The target is a bacterial four-helix bundle protein with this sequence: MKEESIIQKKSFAFAIEIYHLSKQLVAKKQFSIADQILRSGTSIGANVEEGHGGHSLKEFSLRISTAYKEAGETRYWLKLLMATGSLSEDQAGKLRTLSLEP

The starting design is a 64-residue minibinder: MTKEDAEELKAAAKESPEAFKKVLVRVLRKEQEEQIANGEEPTVPPSPPLAALIMGFIMSAVFN

Backbone model:
């Protein structure tokens, strides 16, 4: 069994919470934004995983940069959801805590 | 990773993603060179302290 780095573990935990948020949005029939945030939010972890599969530091660095860009898009969707009342402060705080806590 | 490397990465992250990437490649290469010098296999993923900094960089794009 392969040992996972803290980046892999945390990005996967974040992806799980984004998945749950996406399902809540689907339940509210907000299909388009649910798809958008699911794609961008889970792409963070997908790019982290792709970086760990590579054999070069340059490839790893590229994947981290891509994960960063996907994180920025996810931020935009989260801000939009908060501004429109589809995401509460409590939900946003939970995501932040899971992502930033060691 | 040295304290100087960590501070350089933090400063680069505040500047731009391009600056962070540049410093990151250099620090990753340094870590692999140290592993080789110590008779260890060079690795990806990075050491735990560097991994934590990288994770902080990525998540700052979500929350900051």
């Amino acid at each position: 069994m392969k040992e996972e780095s803290i980046i892999q573990k945390k990005s996967f935990a974040f992806a799980i919470e984004i998945y749950h948020l996406s399902k809540q949005l689907v339940a509210k029939k907000q299909f388009s934004i649910a798809d958008q945030i699911l794609r961008s939010g889970t792409s963070i972890g997908a790019n982290v995983e792709e970086g760990h599969g590579g054999h070069s530091l340059k490839e790893f660095s590229l994947r981290i940069s891509t994960a960063y860009k996907e994180a920025g898009e996810t931020r935009y969707w989260l801000k939009l959801l908060m501004a429109t009342g589809s995401l509460s402060e409590d939900q946003a705080g939970k995501l932040r805590t899971l992502s930033l806590e060691p | 990773m040295t304290k100087e490397d960590a501070e350089e990465l933090k400063a680069a992250a505040k500047e731009s993603p391009e600056a962070f990437k540049k410093v990151l490649v250099r620090v990753l290469r340094k870590e692999q060179e140290e592993q080789i010098a110590n008779g260890e296999e060079p690795t990806v993923p990075p050491s735990p302290p560097l991994a934590a900094l990288i994770m902080g960089f990525i998540m700052s794009a979500v929350f900051n």

The site is a largely helical surface of the target. The binder's third helix lies across a nonpolar stretch that includes target Ile7, Phe14, Ile64, Tyr68 and Leu95, while its second helix and the following loop meet target His52, Leu57, Phe60 and Ser61. All structures and binding outcomes here are computed, not measured. Each mutant is made from and compared with the template, meaning the best design so far, and every mutation is in the binder.

Would dropping the mutant with isoleucine 58 to glutamate and phenylalanine 63 to lysine mean missing a better binder? No, predicted binding declines sharply. In the template, Ile58 rests against target Ile64 and Ala67, and Phe63 against target Phe14, Leu95, Arg96, Ser99 and Leu100. The mutant cannot be placed on the target with confidence. Burying charges on these mostly nonpolar patches is probably costly, though neither mutation can be blamed alone.

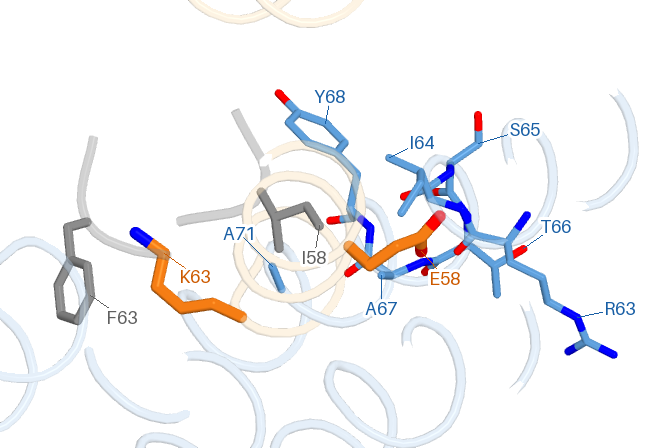
Lys63 and Glu58 are overlaid on the template's pose near target Ile64, Ala67 and Tyr68, with old side chains gray, new ones orange and target residues blue. Dashes in these pictures mark polar contacts in a single prediction; the text goes by what most predictions agree on, which may be fewer bonds.

Is binding tighter or looser after isoleucine 58 to glutamate with alanine 61 to phenylalanine? Much looser, the prediction says. The small Ala61 normally sits against target Tyr68 and Ala71, and again no reliable complex emerges. A ring could crowd that spot, or the charge at 58 could be enough by itself.

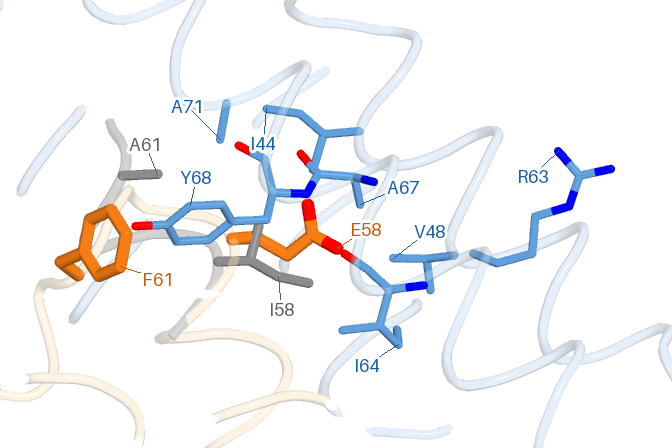
Glu58 and Phe61 are overlaid on the template's pose near target Ile64, Ala67, Tyr68 and Ala71.

Does isoleucine 58 to phenylalanine make a weaker or stronger partner for the target? Far weaker, it appears from the model. The ring keeps target Ile64 and Ala67 and adds Val48 and Tyr68. However, binder Ile54 loses target Phe60 and Ile64, and contacts around the second helix rearrange. The extra bulk may push the binder out of its seat, so touching more residues need not mean fitting better.

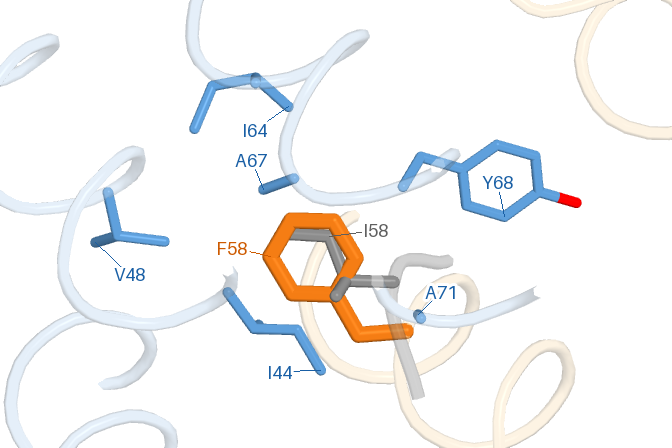
Isoleucine 58 to phenylalanine is shown among target Val48, Ile64, Ala67 and Tyr68.

How would leucine 28 to glutamate change the binder's engagement with the target? It greatly weakens predicted engagement. Both side chains lie against target Leu57 and Phe60, so the contacts alone do not explain the drop. A likely cause is that the carboxylate must give up water beside two hydrophobic residues that offer no compensating charge.

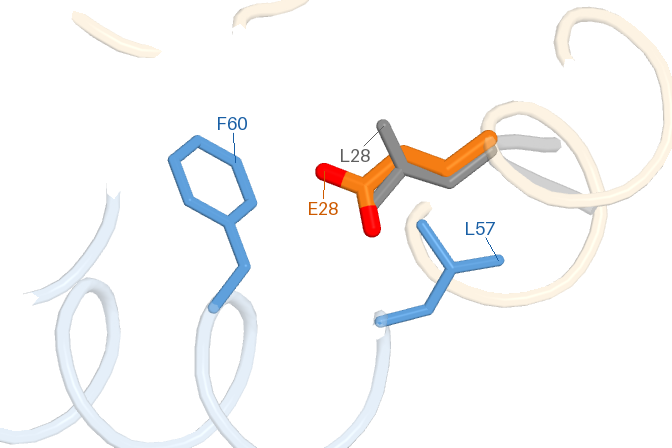
Leucine 28 to glutamate is shown beside target Leu57 and Phe60.

If methionine 55 to tryptophan were left off the panel, would a better binder be missed? Yes, keep it; it is predicted to bind better. Met55, in the third helix, touches target Ile7, Lys10 and Ser11. Tryptophan keeps all three and reaches target Phe14. Its broad ring plausibly covers this patch more fully, outweighing a few contacts lost elsewhere. The Trp55 mutant becomes the template.

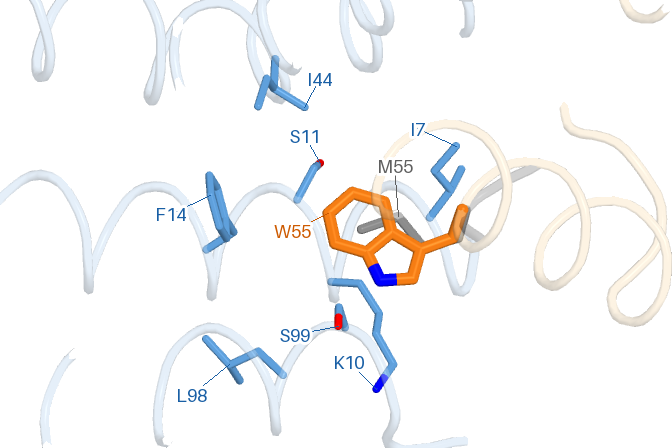
Methionine 55 to tryptophan is shown with target Ile7, Lys10, Ser11 and Phe14.

Tighter or looser binding after methionine 59 to phenylalanine? Much looser, by computation. Met59 lies against target Phe14 and Ser99 one helical turn from Trp55. Phenylalanine keeps both and adds target Arg96, but binder Trp55 loses its contact with target Phe14. A second rigid ring may be too much for this space.

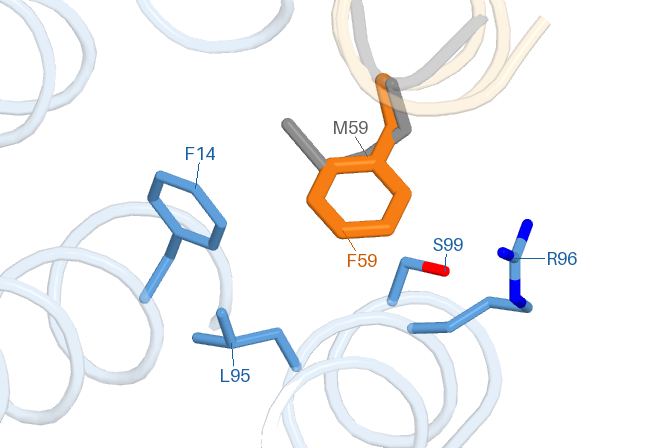
Methionine 59 to phenylalanine is shown with target Phe14, Arg96 and Ser99.

Is the isoleucine 58 to leucine mutant a weaker or stronger partner? Apparently neither, in the prediction. Leucine keeps target Ala67 and trades Ile64 for Tyr68. It matches isoleucine in size and hydrophobicity, which probably matter more here than where the side chain branches. The template keeps Ile58.

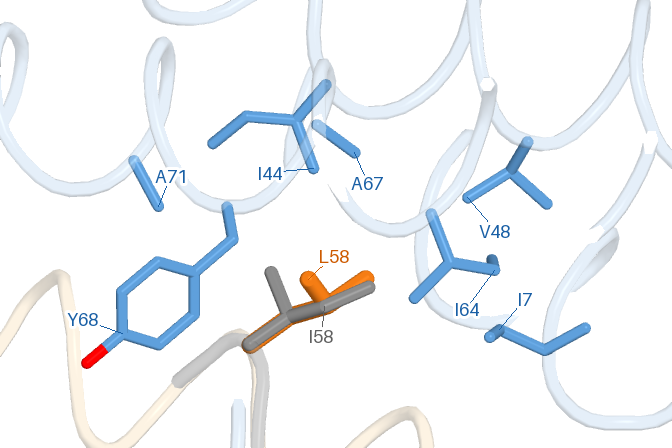
Isoleucine 58 to leucine is shown with target Ile64, Ala67 and Tyr68.

What does isoleucine 58 to methionine do to engagement? It leaves modelled engagement about the same. Methionine also contacts target Ala67 and Tyr68 in place of Ile64 and Ala67. The binder gains backbone hydrogen bonds to target Ser65 and Tyr68, while binder Ile54 loses target Phe60 and Ile64. These shifts may cancel, and the mutation is not carried forward.

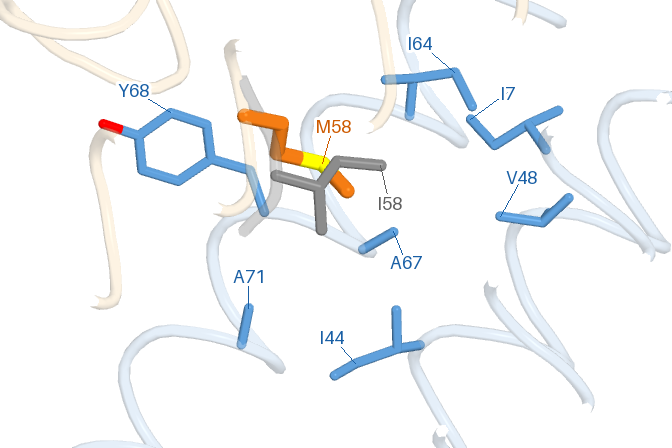
Isoleucine 58 to methionine is shown with target Ile64, Ala67 and Tyr68.

Suppose proline 46 to serine with alanine 51 to isoleucine is dropped. Is a better binder lost? No, drop it; predicted binding declines. Pro46, in the loop, rests on target Phe60, whereas serine finds no lasting partner. Ile51 settles against target Ile7, which alanine only grazes. Losing the proline's contact and stiffness may outweigh that gain, but the two effects are not separated.

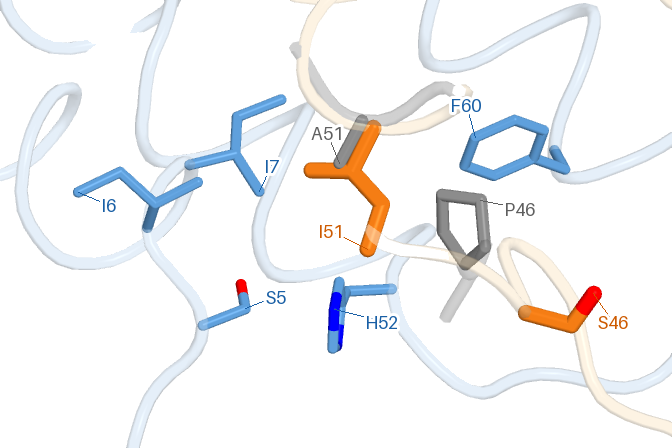
Ile51 and Ser46 are shown with target Ile6, Ile7 and Phe60.

Does binding tighten or loosen with leucine 28 to tyrosine and tryptophan 55 to glutamine? It is expected to loosen. Tyr28 keeps leucine's partners, target Leu57 and Phe60. Gln55 keeps target Ile7 and Lys10 and hydrogen bonds to the backbone of target Ser99, but gives up Ser11 and Phe14. The lost ring is a plausible cause, although the tyrosine may contribute.

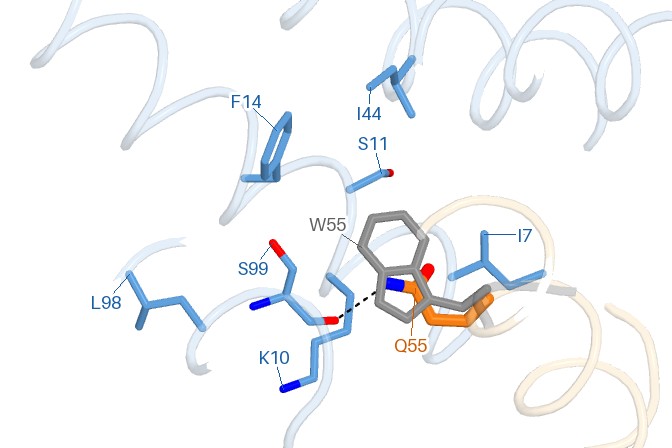
Tryptophan 55 to glutamine is shown with target Ile7, Lys10, Phe14 and Ser99.

Is the binder a weaker or stronger partner with leucine 28 to asparagine? Far weaker, according to the model. Asparagine still touches target Leu57 but no longer Phe60. Since a neutral amide fares badly just as glutamate does, the position seems to need hydrophobic surface, and avoiding charge is not enough.

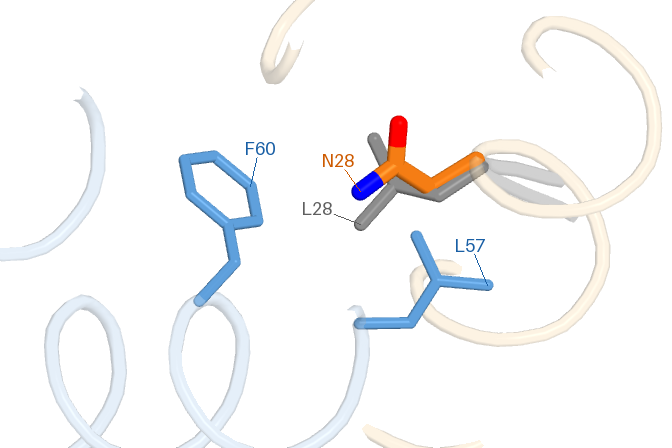
Leucine 28 to asparagine is shown beside target Leu57 and Phe60.

How would isoleucine 58 to proline with phenylalanine 63 to leucine affect engagement? It severely weakens computed engagement, leaving no dependable binding arrangement. The template uses these positions to contact target Ile64 and Ala67, and target Leu95, Arg96 and Ser99, respectively. Proline lacks the backbone NH that a helix needs and may distort the third helix, but this pair cannot show each mutation's share.

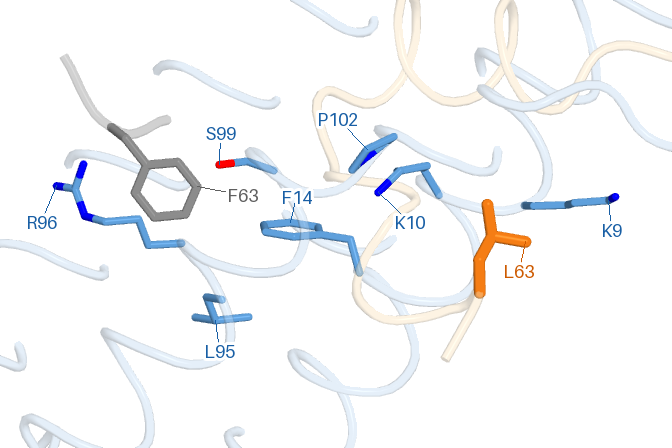
Phenylalanine 63 to leucine is overlaid on the template's pose near target Phe14, Leu95, Arg96 and Ser99.

Would leaving out phenylalanine 63 to leucine, as a single mutation, mean missing a better binder? No, predicted binding falls steeply. Leucine retains only target Arg96, losing Leu95 and Ser99. Hydrophobicity alone seems insufficient near the end of the third helix, where the ring's reach and flat face probably let it span the patch.

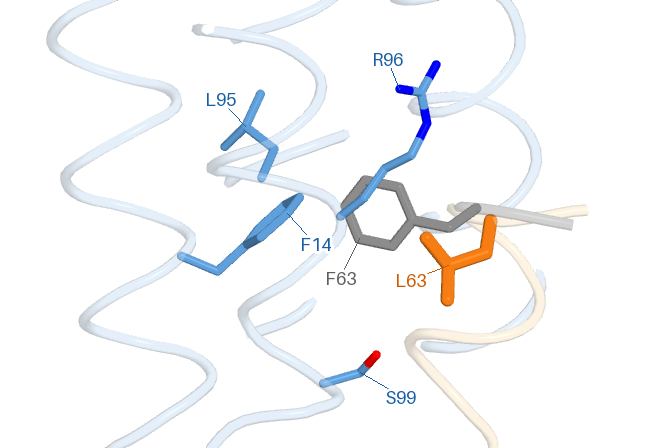
Phenylalanine 63 to leucine is shown with target Leu95, Arg96 and Ser99.

Tighter or looser after methionine 59 to valine? Neither, really, as modelled. Valine keeps target Ser99 and exchanges Phe14 for Leu100. Set beside the phenylalanine result, this suggests that the position accepts a smaller nonpolar side chain more readily than a bulkier one. Met59 stays in the template.

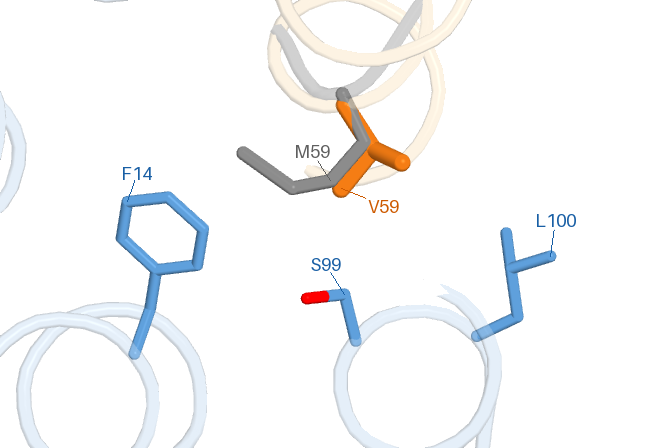
Methionine 59 to valine is shown with target Phe14, Ser99 and Leu100.

Does isoleucine 58 to serine give a weaker or stronger partner? Much weaker, the computation suggests. With serine replacing the side chain that meets target Ile64 and Ala67, no trustworthy complex is found. A small polar residue probably leaves the nonpolar hollow unfilled. With leucine and methionine tolerated and phenylalanine not, the preference looks like a medium-sized hydrophobic residue.

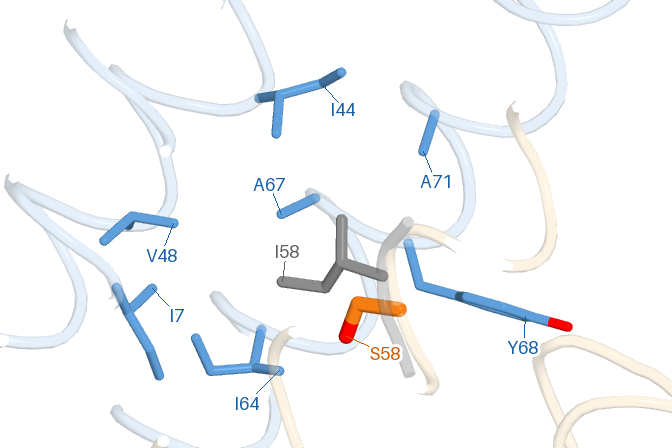
Isoleucine 58 to serine is shown with target Ile64, Ala67 and Tyr68.

How does alanine 51 to glycine alter engagement? It leaves predicted engagement essentially unchanged. Alanine only brushes target Ile6 and Ile7, and glycine still brushes Ile7. Binder Trp55 loses target Ile7 while binder Phe57 gains target Ile64. The methyl group seems to contribute little, and the template keeps Ala51.

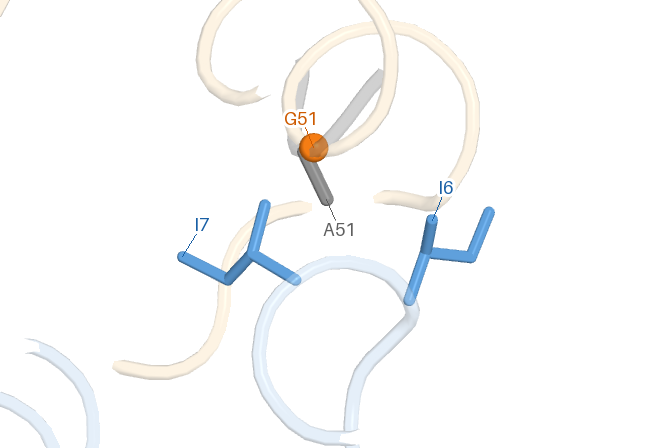
Alanine 51 to glycine is shown beside target Ile6 and Ile7.

If proline 45 to glutamate with alanine 61 to proline is cut from the panel, is a better binder missed? No, binding is predicted to decline. Pro45 leans on target His52, while glutamate only skims that residue and target Ser5. Pro61 keeps target Tyr68 and Ala71, adds Gly72 and makes a backbone hydrogen bond to target Arg75, but binder Trp55 loses target Phe14. Either the poorer loop contact or helix strain from proline could be responsible.

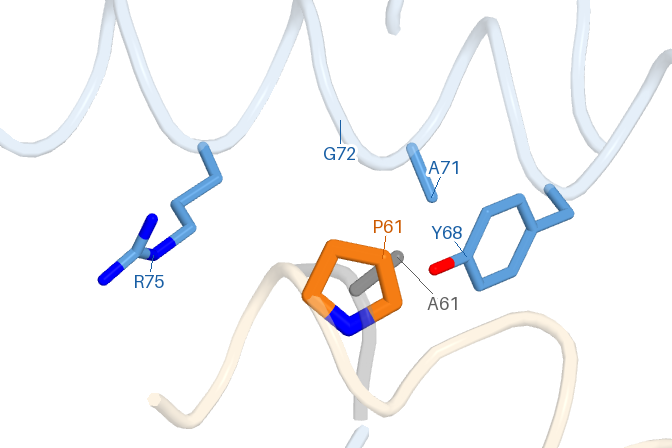
Alanine 61 to proline is shown with target Tyr68, Ala71, Gly72 and Arg75.

Is binding tighter or looser after proline 45 to arginine? Tighter, the prediction says. Arginine preserves the contact with target His52 and adds hydrogen bonds to target Gln8 and the backbone of target Glu3. Neighboring binder Val44 also gains target Ser56 and Leu57. A long hydrogen bond donor seems to suit this polar edge of the site. Arg45 joins Trp55 in the template.

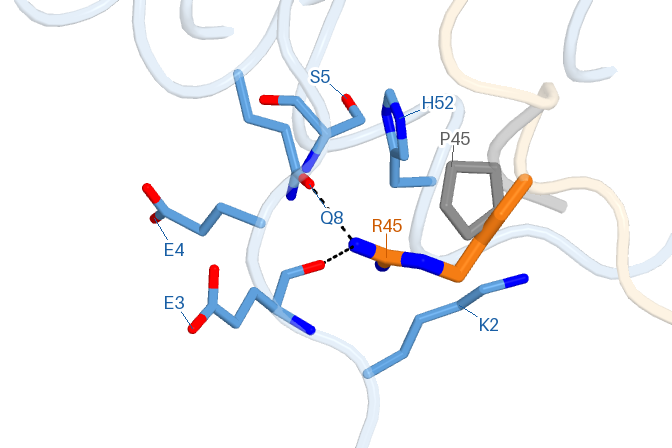
Proline 45 to arginine is shown with target Glu3, Gln8 and His52.

Do lysine 21 to methionine and valine 44 to proline make a weaker or stronger partner? Stronger, it appears from the model. Lys21, in the second helix, touches only target Ser61; methionine adds target Ile64 and Ser65, although binder Leu24 loses Ser61 and Ile64. Pro44 keeps only target Phe60, giving up valine's contacts with His55, Ser56 and Leu57. Better nonpolar packing at 21 or a stiffer loop could explain the gain, and neither is tested alone. Both mutations are kept.

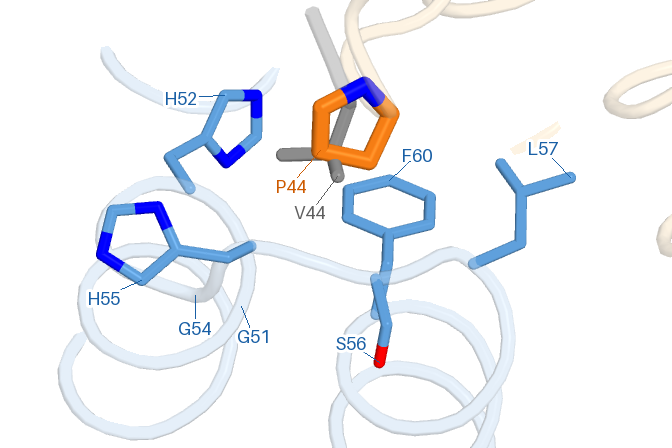
Valine 44 to proline is shown with target His55, Ser56, Leu57 and Phe60.

The best design overall carries Met21, Pro44, Arg45 and Trp55, and is predicted to bind far better than the start: MTKEDAEELKAAAKESPEAFMKVLVRVLRKEQEEQIANGEEPTPRPSPPLAALIWGFIMSAVFN

Its interface is modelled with confidence. Arg45 still meets target His52, but here it lies near the like charge of target Lys2 and its earlier hydrogen bonds are absent, so that explanation remains tentative.

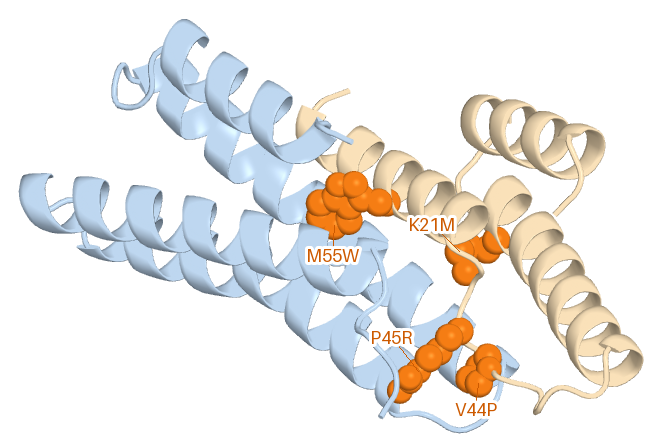
The final complex is shown with the target pale blue, the binder pale orange and side chains that differ from the start as orange spheres.

For this target, the predictions favor nonpolar side chains matched in size to each patch. The third helix does best with tryptophan at 55 over target Ile7 and Phe14, phenylalanine at 63 against target Leu95, Arg96 and Ser99, and isoleucine, leucine or methionine at 58 near target Ala67. Methionine or valine serves at 59, and either alanine or glycine at 51. In the second helix, leucine at 28 suits target Leu57 and Phe60. Arginine is favored at 45 by target His52, and Met21 and Pro44 are favored as a pair.

The predictions argue against small polar or charged residues at 28 and 58, phenylalanine at 58 or 59, and shrinking Phe63 to leucine. Prolines in the third helix and the loss of Pro46 also look unfavorable, though that evidence comes only from double mutants.